# Fitting a minibinder to a bacterial cold-shock domain

The target was a bacterial protein containing a cold-shock domain (CSD): MAQGTVKFFLAKKGFGFIQPDDGSEDVFVHYAEIKDDGSTNKFKMLYEGDRVEYTPASSGKGTQAKDVVKLSSGEARSE

The starting design was a 93-residue minibinder: SEEFYDRLVEKFLRAVREKFGIDTSKTERKYREAKSRRRRERIVIRFGMRFLYAIFGGGIVKSEEELAEKLGFSEREIDLLLKYLVRLYYRDQ

In silico complex, binder last:
């Protein structure tokens, strides 16, 4: 498991990138990989500054995030 | 159609070179000379996602609309391009 901060997320296209805490290259995230914790349902969305936990998966195309869980909302979301 | 998306990709690569000063000539040549659809897709995915990392992640643009303006793309062209790249990248994992 890895942790990082959402760098950006284009909700209309359902993708974005996570900046890993360890300083490695940004990781692609697709909205379908975002886990719902089962409480109040909202659209599966991330916002710049959100803290996330995820499983990195390498492929020939680059690293993608799997099983993405939002840990906290970023303060930048108020913008 | 494949032909439409080939033209869209080639327009994208030229616009990146012209508007951002990134040398795309090698990528354009590899794309044109690729012997299969799968190889063409891999070429554009690797370049395109790396470009999106840099542009959006680096804060150079903050929206699809701004990206369209900087590339000289219409709103429809940028919409189709981004949907294409995301679909290719995610679907093939």

The site was a patch of target strands bearing the aromatic residues F8, F15, F17, F28 and H30, bordered by charged side chains such as K7, K13, D26 and K61. The binder met it mainly with helices 3 and 5, plus E64 from helix 4.

Every structure and outcome here came from a prediction model, and none was measured in a lab. Each step mutated the incumbent, meaning the best design so far, and was compared with it.

## The contacts at K13 and K61

Step 1 combined E64->Q and Y89->T, and scored far below the starting design. Binder E64 had formed a salt bridge with target K13, while Y89, in helix 5, had rested against target F28, K61 and Q64. The model could not place the variant reliably, so there were no new contacts to read. Losing the charge, shrinking the large side chain, or both could have been responsible.

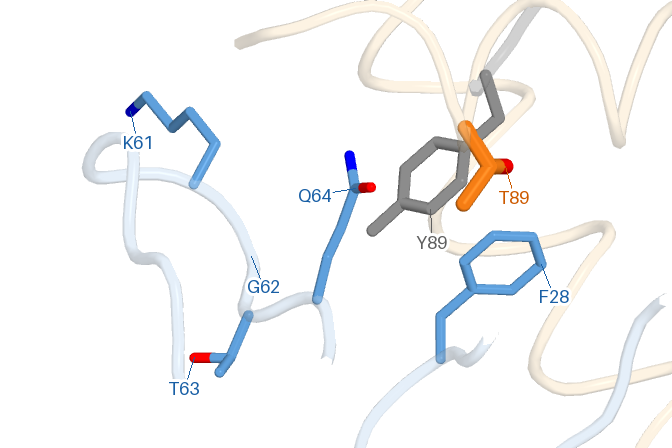
Y89->T near target F28, K61 and Q64, with the old side chain gray, the new one orange and target residues blue. Here and below, any dashes link polar atoms that lie close in one sampled model; the text follows the consensus of the predictions, so the two can differ.

## Helix 3 along K7, D26 and G60

Step 2 made Y53->N, I55->V and V86->I, which together were predicted to strengthen binding greatly. In helix 3, Y53 had leaned on target F17. Asparagine kept that contact and hydrogen-bonded to target K7 and D26, as suits an amide that can both accept and donate. In helix 5, I86 kept valine's contact with target F15 and also reached K13. Position 55 made no lasting contact before or after. All three mutations were carried forward, though this step could not divide the credit.

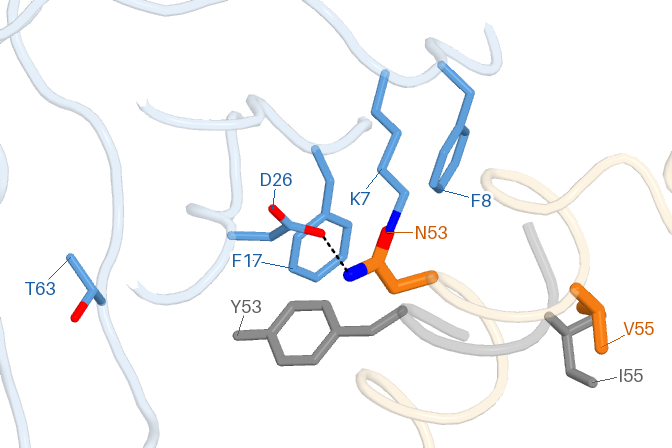
Y53->N and I55->V, shown with target K7, F8, F17 and D26.

Step 3 tried N53->Y, and the variant was predicted to bind worse. The restored tyrosine touched target K7, F17 and D26 and hydrogen-bonded to D26, but the bond to K7 was gone. This isolated a benefit from asparagine, probably its ability to link both charged residues.

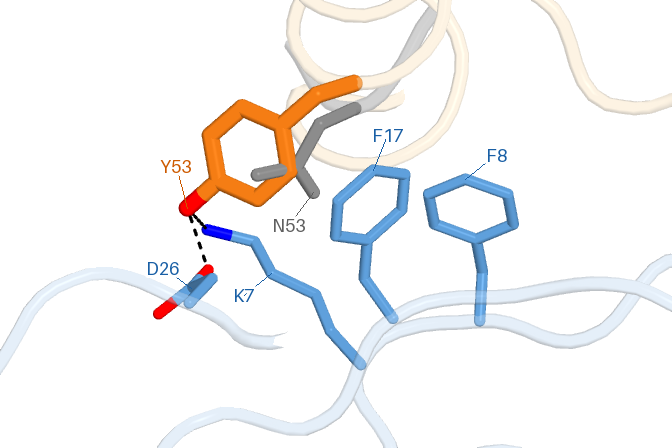
N53->Y beside target K7, F17 and D26.

Step 4 paired N53->A with G57->E and was much less likely to bind, by the model. Alanine retained only the contact with target F17. One turn along the helix, G57 had just grazed target K7 and F8. Glutamate there formed a salt bridge with K7 but also brought its negative charge close to D26. The lost hydrogen bonds and that repulsion may have outweighed the new bridge.

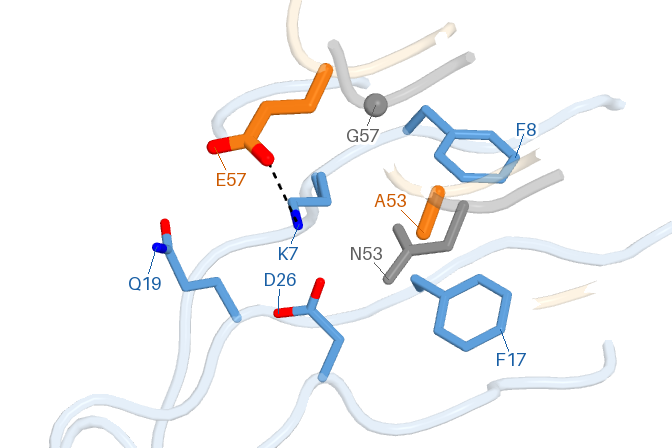
N53->A and G57->E among target K7, F8, F17 and D26.

Step 5, R46->K, scored about level with the incumbent. Arginine, in helix 3, had hydrogen-bonded to the backbone of target G60, whereas lysine found no consistent partner. That bond apparently mattered little, and the incumbent kept R46.

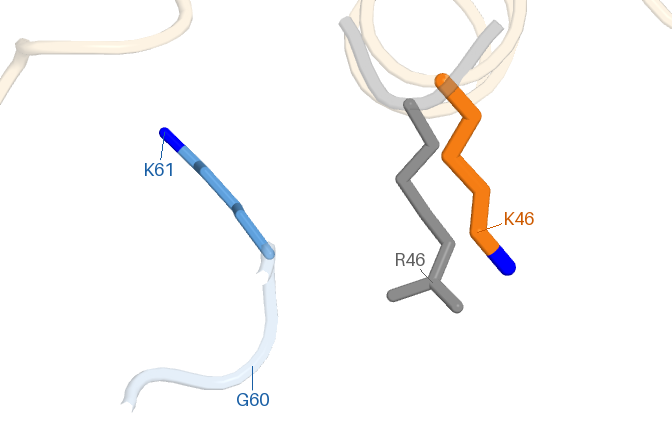
R46->K next to target G60 and K61.

Step 6 combined R46->G and N53->W, and was predicted to weaken binding sharply. Glycine gave up the bond to target G60. Tryptophan lay against target F17, E25 and D26 and hydrogen-bonded to D26, but lost K7. Over in helix 5, backbone hydrogen bonds to target K61 and Q64 disappeared, as did the contact between binder Y90 and target F28. The bulky ring may have shifted the fit, and glycine may have loosened helix 3.

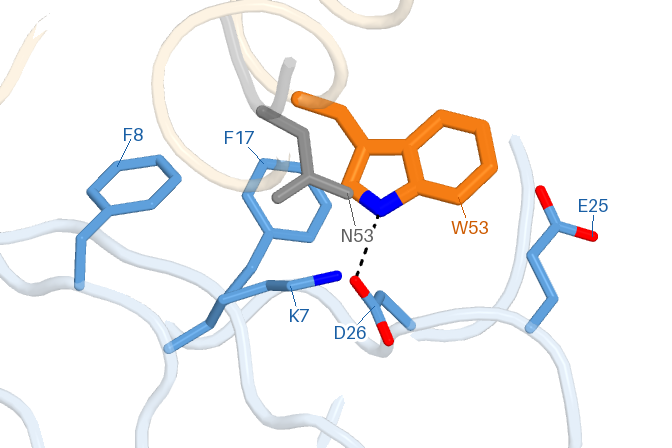
N53->W with target K7, F17, E25 and D26.

## Around F15 and K13

Step 7, L52->Y, scored far below the incumbent. From helix 3, leucine had sat against target F15, but tyrosine left that ring and only brushed F8. Binder L82 picked up F15, while I86 lost target K13. A rigid ring with a polar tip seemed a poor fit for the space leucine had filled.

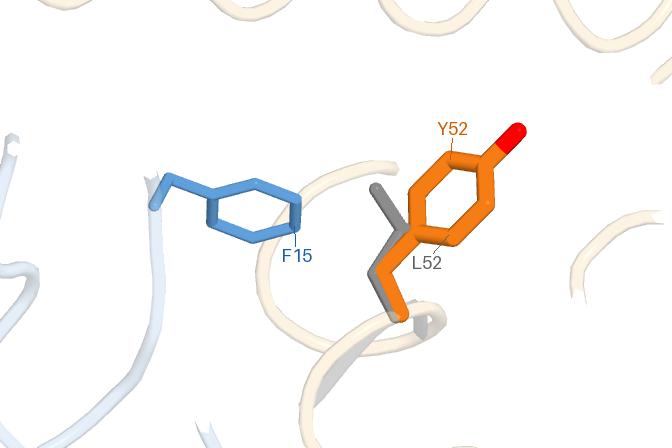
L52->Y beside target F15.

Step 8 made I86->Y, and the variant was predicted to bind much worse. Isoleucine had touched both target K13 and F15. Tyrosine kept F15 but traded K13 for H30, and binder Y90 lost contact with target A32. This spot apparently suited a compact hydrophobic side chain that could meet both the phenyl ring and the carbon stem of the lysine.

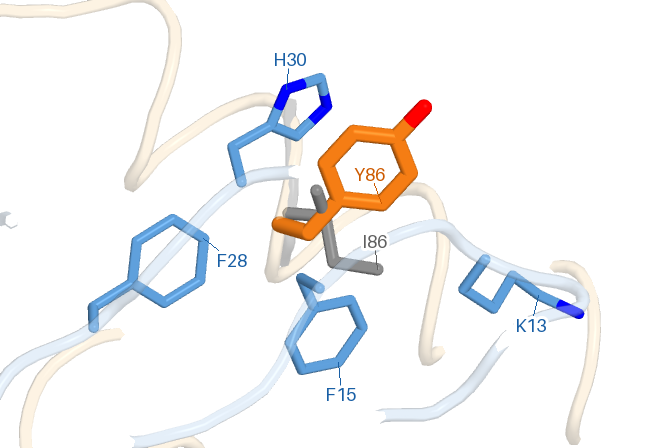
I86->Y among target K13, F15, F28 and H30.

Step 9 introduced D79->F and K83->Y in helix 5, making the design less likely to bind, by the model. D79 had formed a salt bridge with target K13, and K83 had lain against the same residue. Phenylalanine hardly reached it, and tyrosine made no stable target contact. Binder I86 also lost K13, and L88 lost its backbone bond to target K61. The weakened hold on K13 was a plausible cause, though neither mutation was tested alone.

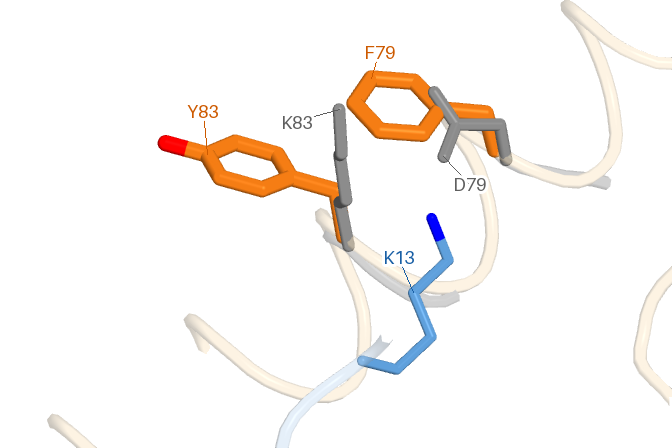
D79->F and K83->Y around target K13.

## Between F28, K61 and Q64

Step 10 paired G57->N with Y89->D and scored far below the incumbent. G57 had been at the fringe of target K7 and F8, while Y89 had nestled among F28, K61 and Q64. The model found no dependable arrangement for this complex. A short, charged aspartate would be a poor partner for F28, but asparagine at 57 could also have contributed.

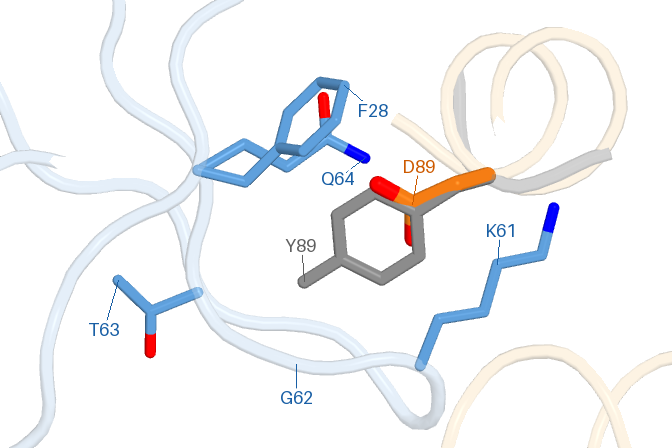
Y89->D, with the variant laid onto the earlier design's pose, near target F28, K61 and Q64.

Step 11, Y89->M, was predicted to strengthen binding. Methionine touched the same target residues, F28, K61 and Q64, and kept the backbone hydrogen bond to Q64. In helix 3, R42 gained contact with target G60 and R46 with K61, although binder Y90 lost F28. A long, flexible, nonpolar side chain may have let the target's G60 loop settle closer to the binder. M89 joined the incumbent.

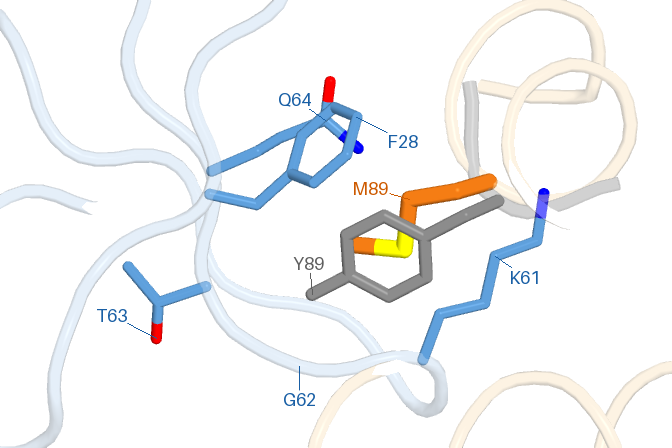
Y89->M among target F28, K61 and Q64.

## Helix 3 across F15 and F17

Step 12 combined L52->Y with S63->R, and the variant was predicted to bind worse. Tyrosine again left target F15 for a glancing touch on F8, and binder L82 again gained F15. Binder position 63, in a loop, had no regular target contact as serine or arginine, though nearby E65 lost a salt bridge with target K12. Given step 7, tyrosine was the likelier cause.

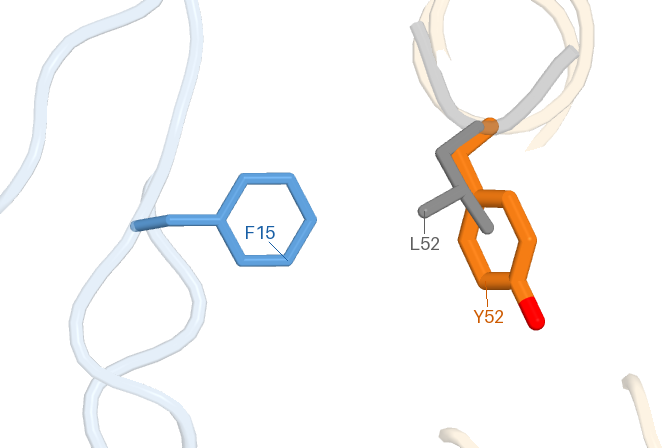
L52->Y shown with target F15.

Step 13 made R42->E and N53->Y, and scored below the incumbent. Arginine had rested on target G60, whereas glutamate only skimmed K61. Tyrosine once more hydrogen-bonded to target D26 without bonding to K7. Binder R46 gained a hydrogen bond to the backbone of target S59. The result echoed step 3, leaving the effect of R42->E uncertain.

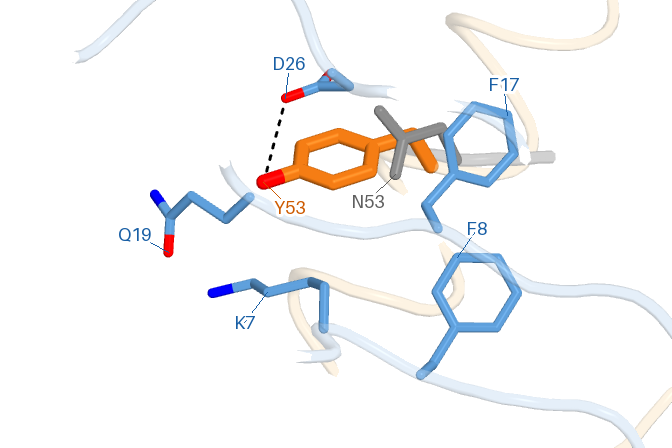
N53->Y near target K7, F8, F17 and D26.

## The end of helix 5 at F28 and H30

Step 14 paired I45->V with Y90->L and was more likely to bind, by the model. In helix 3, valine kept isoleucine's contact with target K61. Y90 had stretched across target H30, A32 and E33, hydrogen-bonding to E33, while leucine sat against F28 and H30. Binder R46 also gained a salt bridge with target E25, and R91 a backbone hydrogen bond to K61. Covering the aromatic patch may have been worth more than the bond at its edge, but neither mutation was isolated. Both were carried forward.

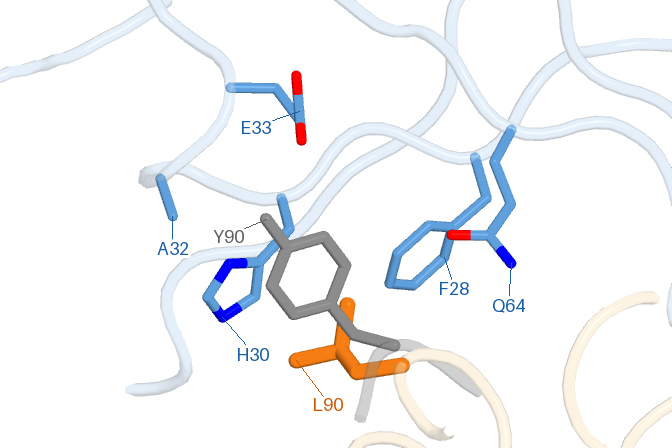
Y90->L with target F28, H30, A32 and E33.

Step 15 tried I86->M and L90->E, which were predicted to weaken binding greatly. Like tyrosine before it, methionine at 86 kept target F15 but exchanged K13 for H30. Glutamate at 90 hydrogen-bonded to H30 and lost F28. Binder R46 swapped its E25 salt bridge for a bond to the target's G60 backbone, and N53 and E64 gained some packing. Placing a charge beside the aromatic patch was probably costly, as may have been the shift at 86.

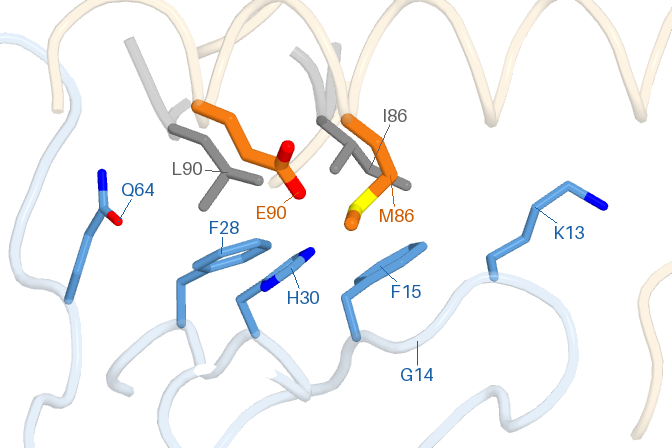
I86->M and L90->E among target K13, F15, F28 and H30.

## Helix 3 from E25 to F15

Step 16 combined R46->A and L52->M, leaving predicted binding about the same. Alanine still touched target K61 but lost the salt bridge with E25. Methionine left target F15 and only grazed F8, while binder M49 and L82 both picked up F15 and L90 lost F28. Losing the direct contact from 52 to F15 was thus tolerable here, perhaps because methionine could flex and its neighbours filled in. Neither mutation was kept.

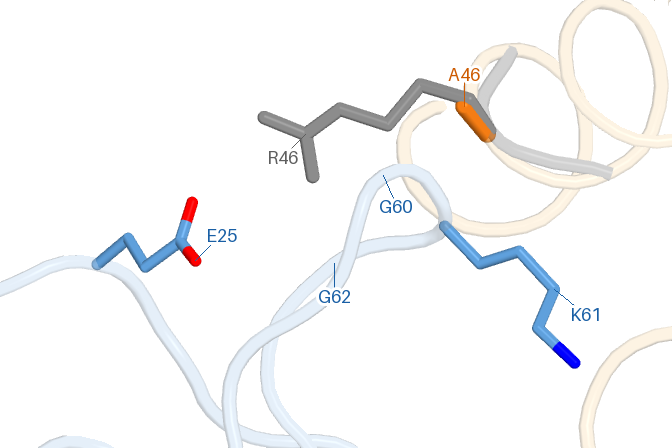
R46->A near target E25, G60 and K61.

## What this target wants

The best design came from step 14. It carried I45->V, Y53->N, I55->V, V86->I, Y89->M and Y90->L, and was predicted to bind far better than the start, with a confidently modelled interface.

Its sequence was: SEEFYDRLVEKFLRAVREKFGIDTSKTERKYREAKSRRRRERIVVRFGMRFLNAVFGGGIVKSEEELAEKLGFSEREIDLLLKYLIRLMLRDQ

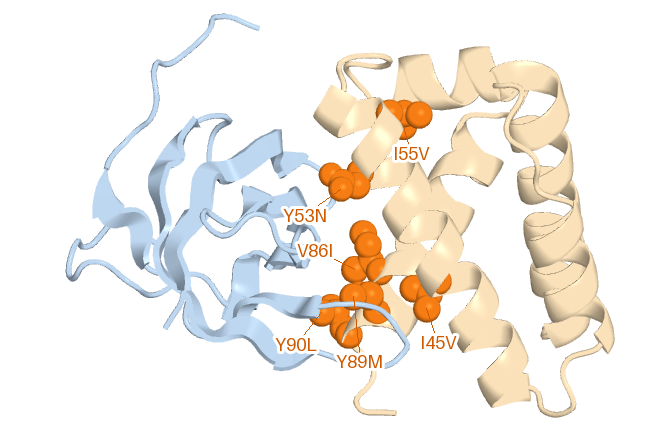
The whole final complex, with the target pale blue, the binder pale orange and side chains that differ from the start as orange spheres.

The predictions favored covering the target's aromatic patch with mostly aliphatic side chains. That meant leucine at binder position 52 against F15, isoleucine at 86 across F15 and K13, methionine at 89 among F28, K61 and Q64, and probably leucine at 90 against F28 and H30. Binder M49 and F56, never mutated, covered the rest of the patch.

At the rim, the model favored asparagine at 53, bonding to both target K7 and D26. Binder E64 and D79 paired with target K13, and designs that removed either charge scored lower, though always alongside another mutation. Binder position 46 appeared tolerant of lysine or alanine.

The clearest thing to avoid was tyrosine at 52, 53 or 86, since an aromatic target surface did not call for rings in return. With less certainty, the predictions also argued against short polar residues at 89, a negative charge at 90, and an acid at 57 close to target D26.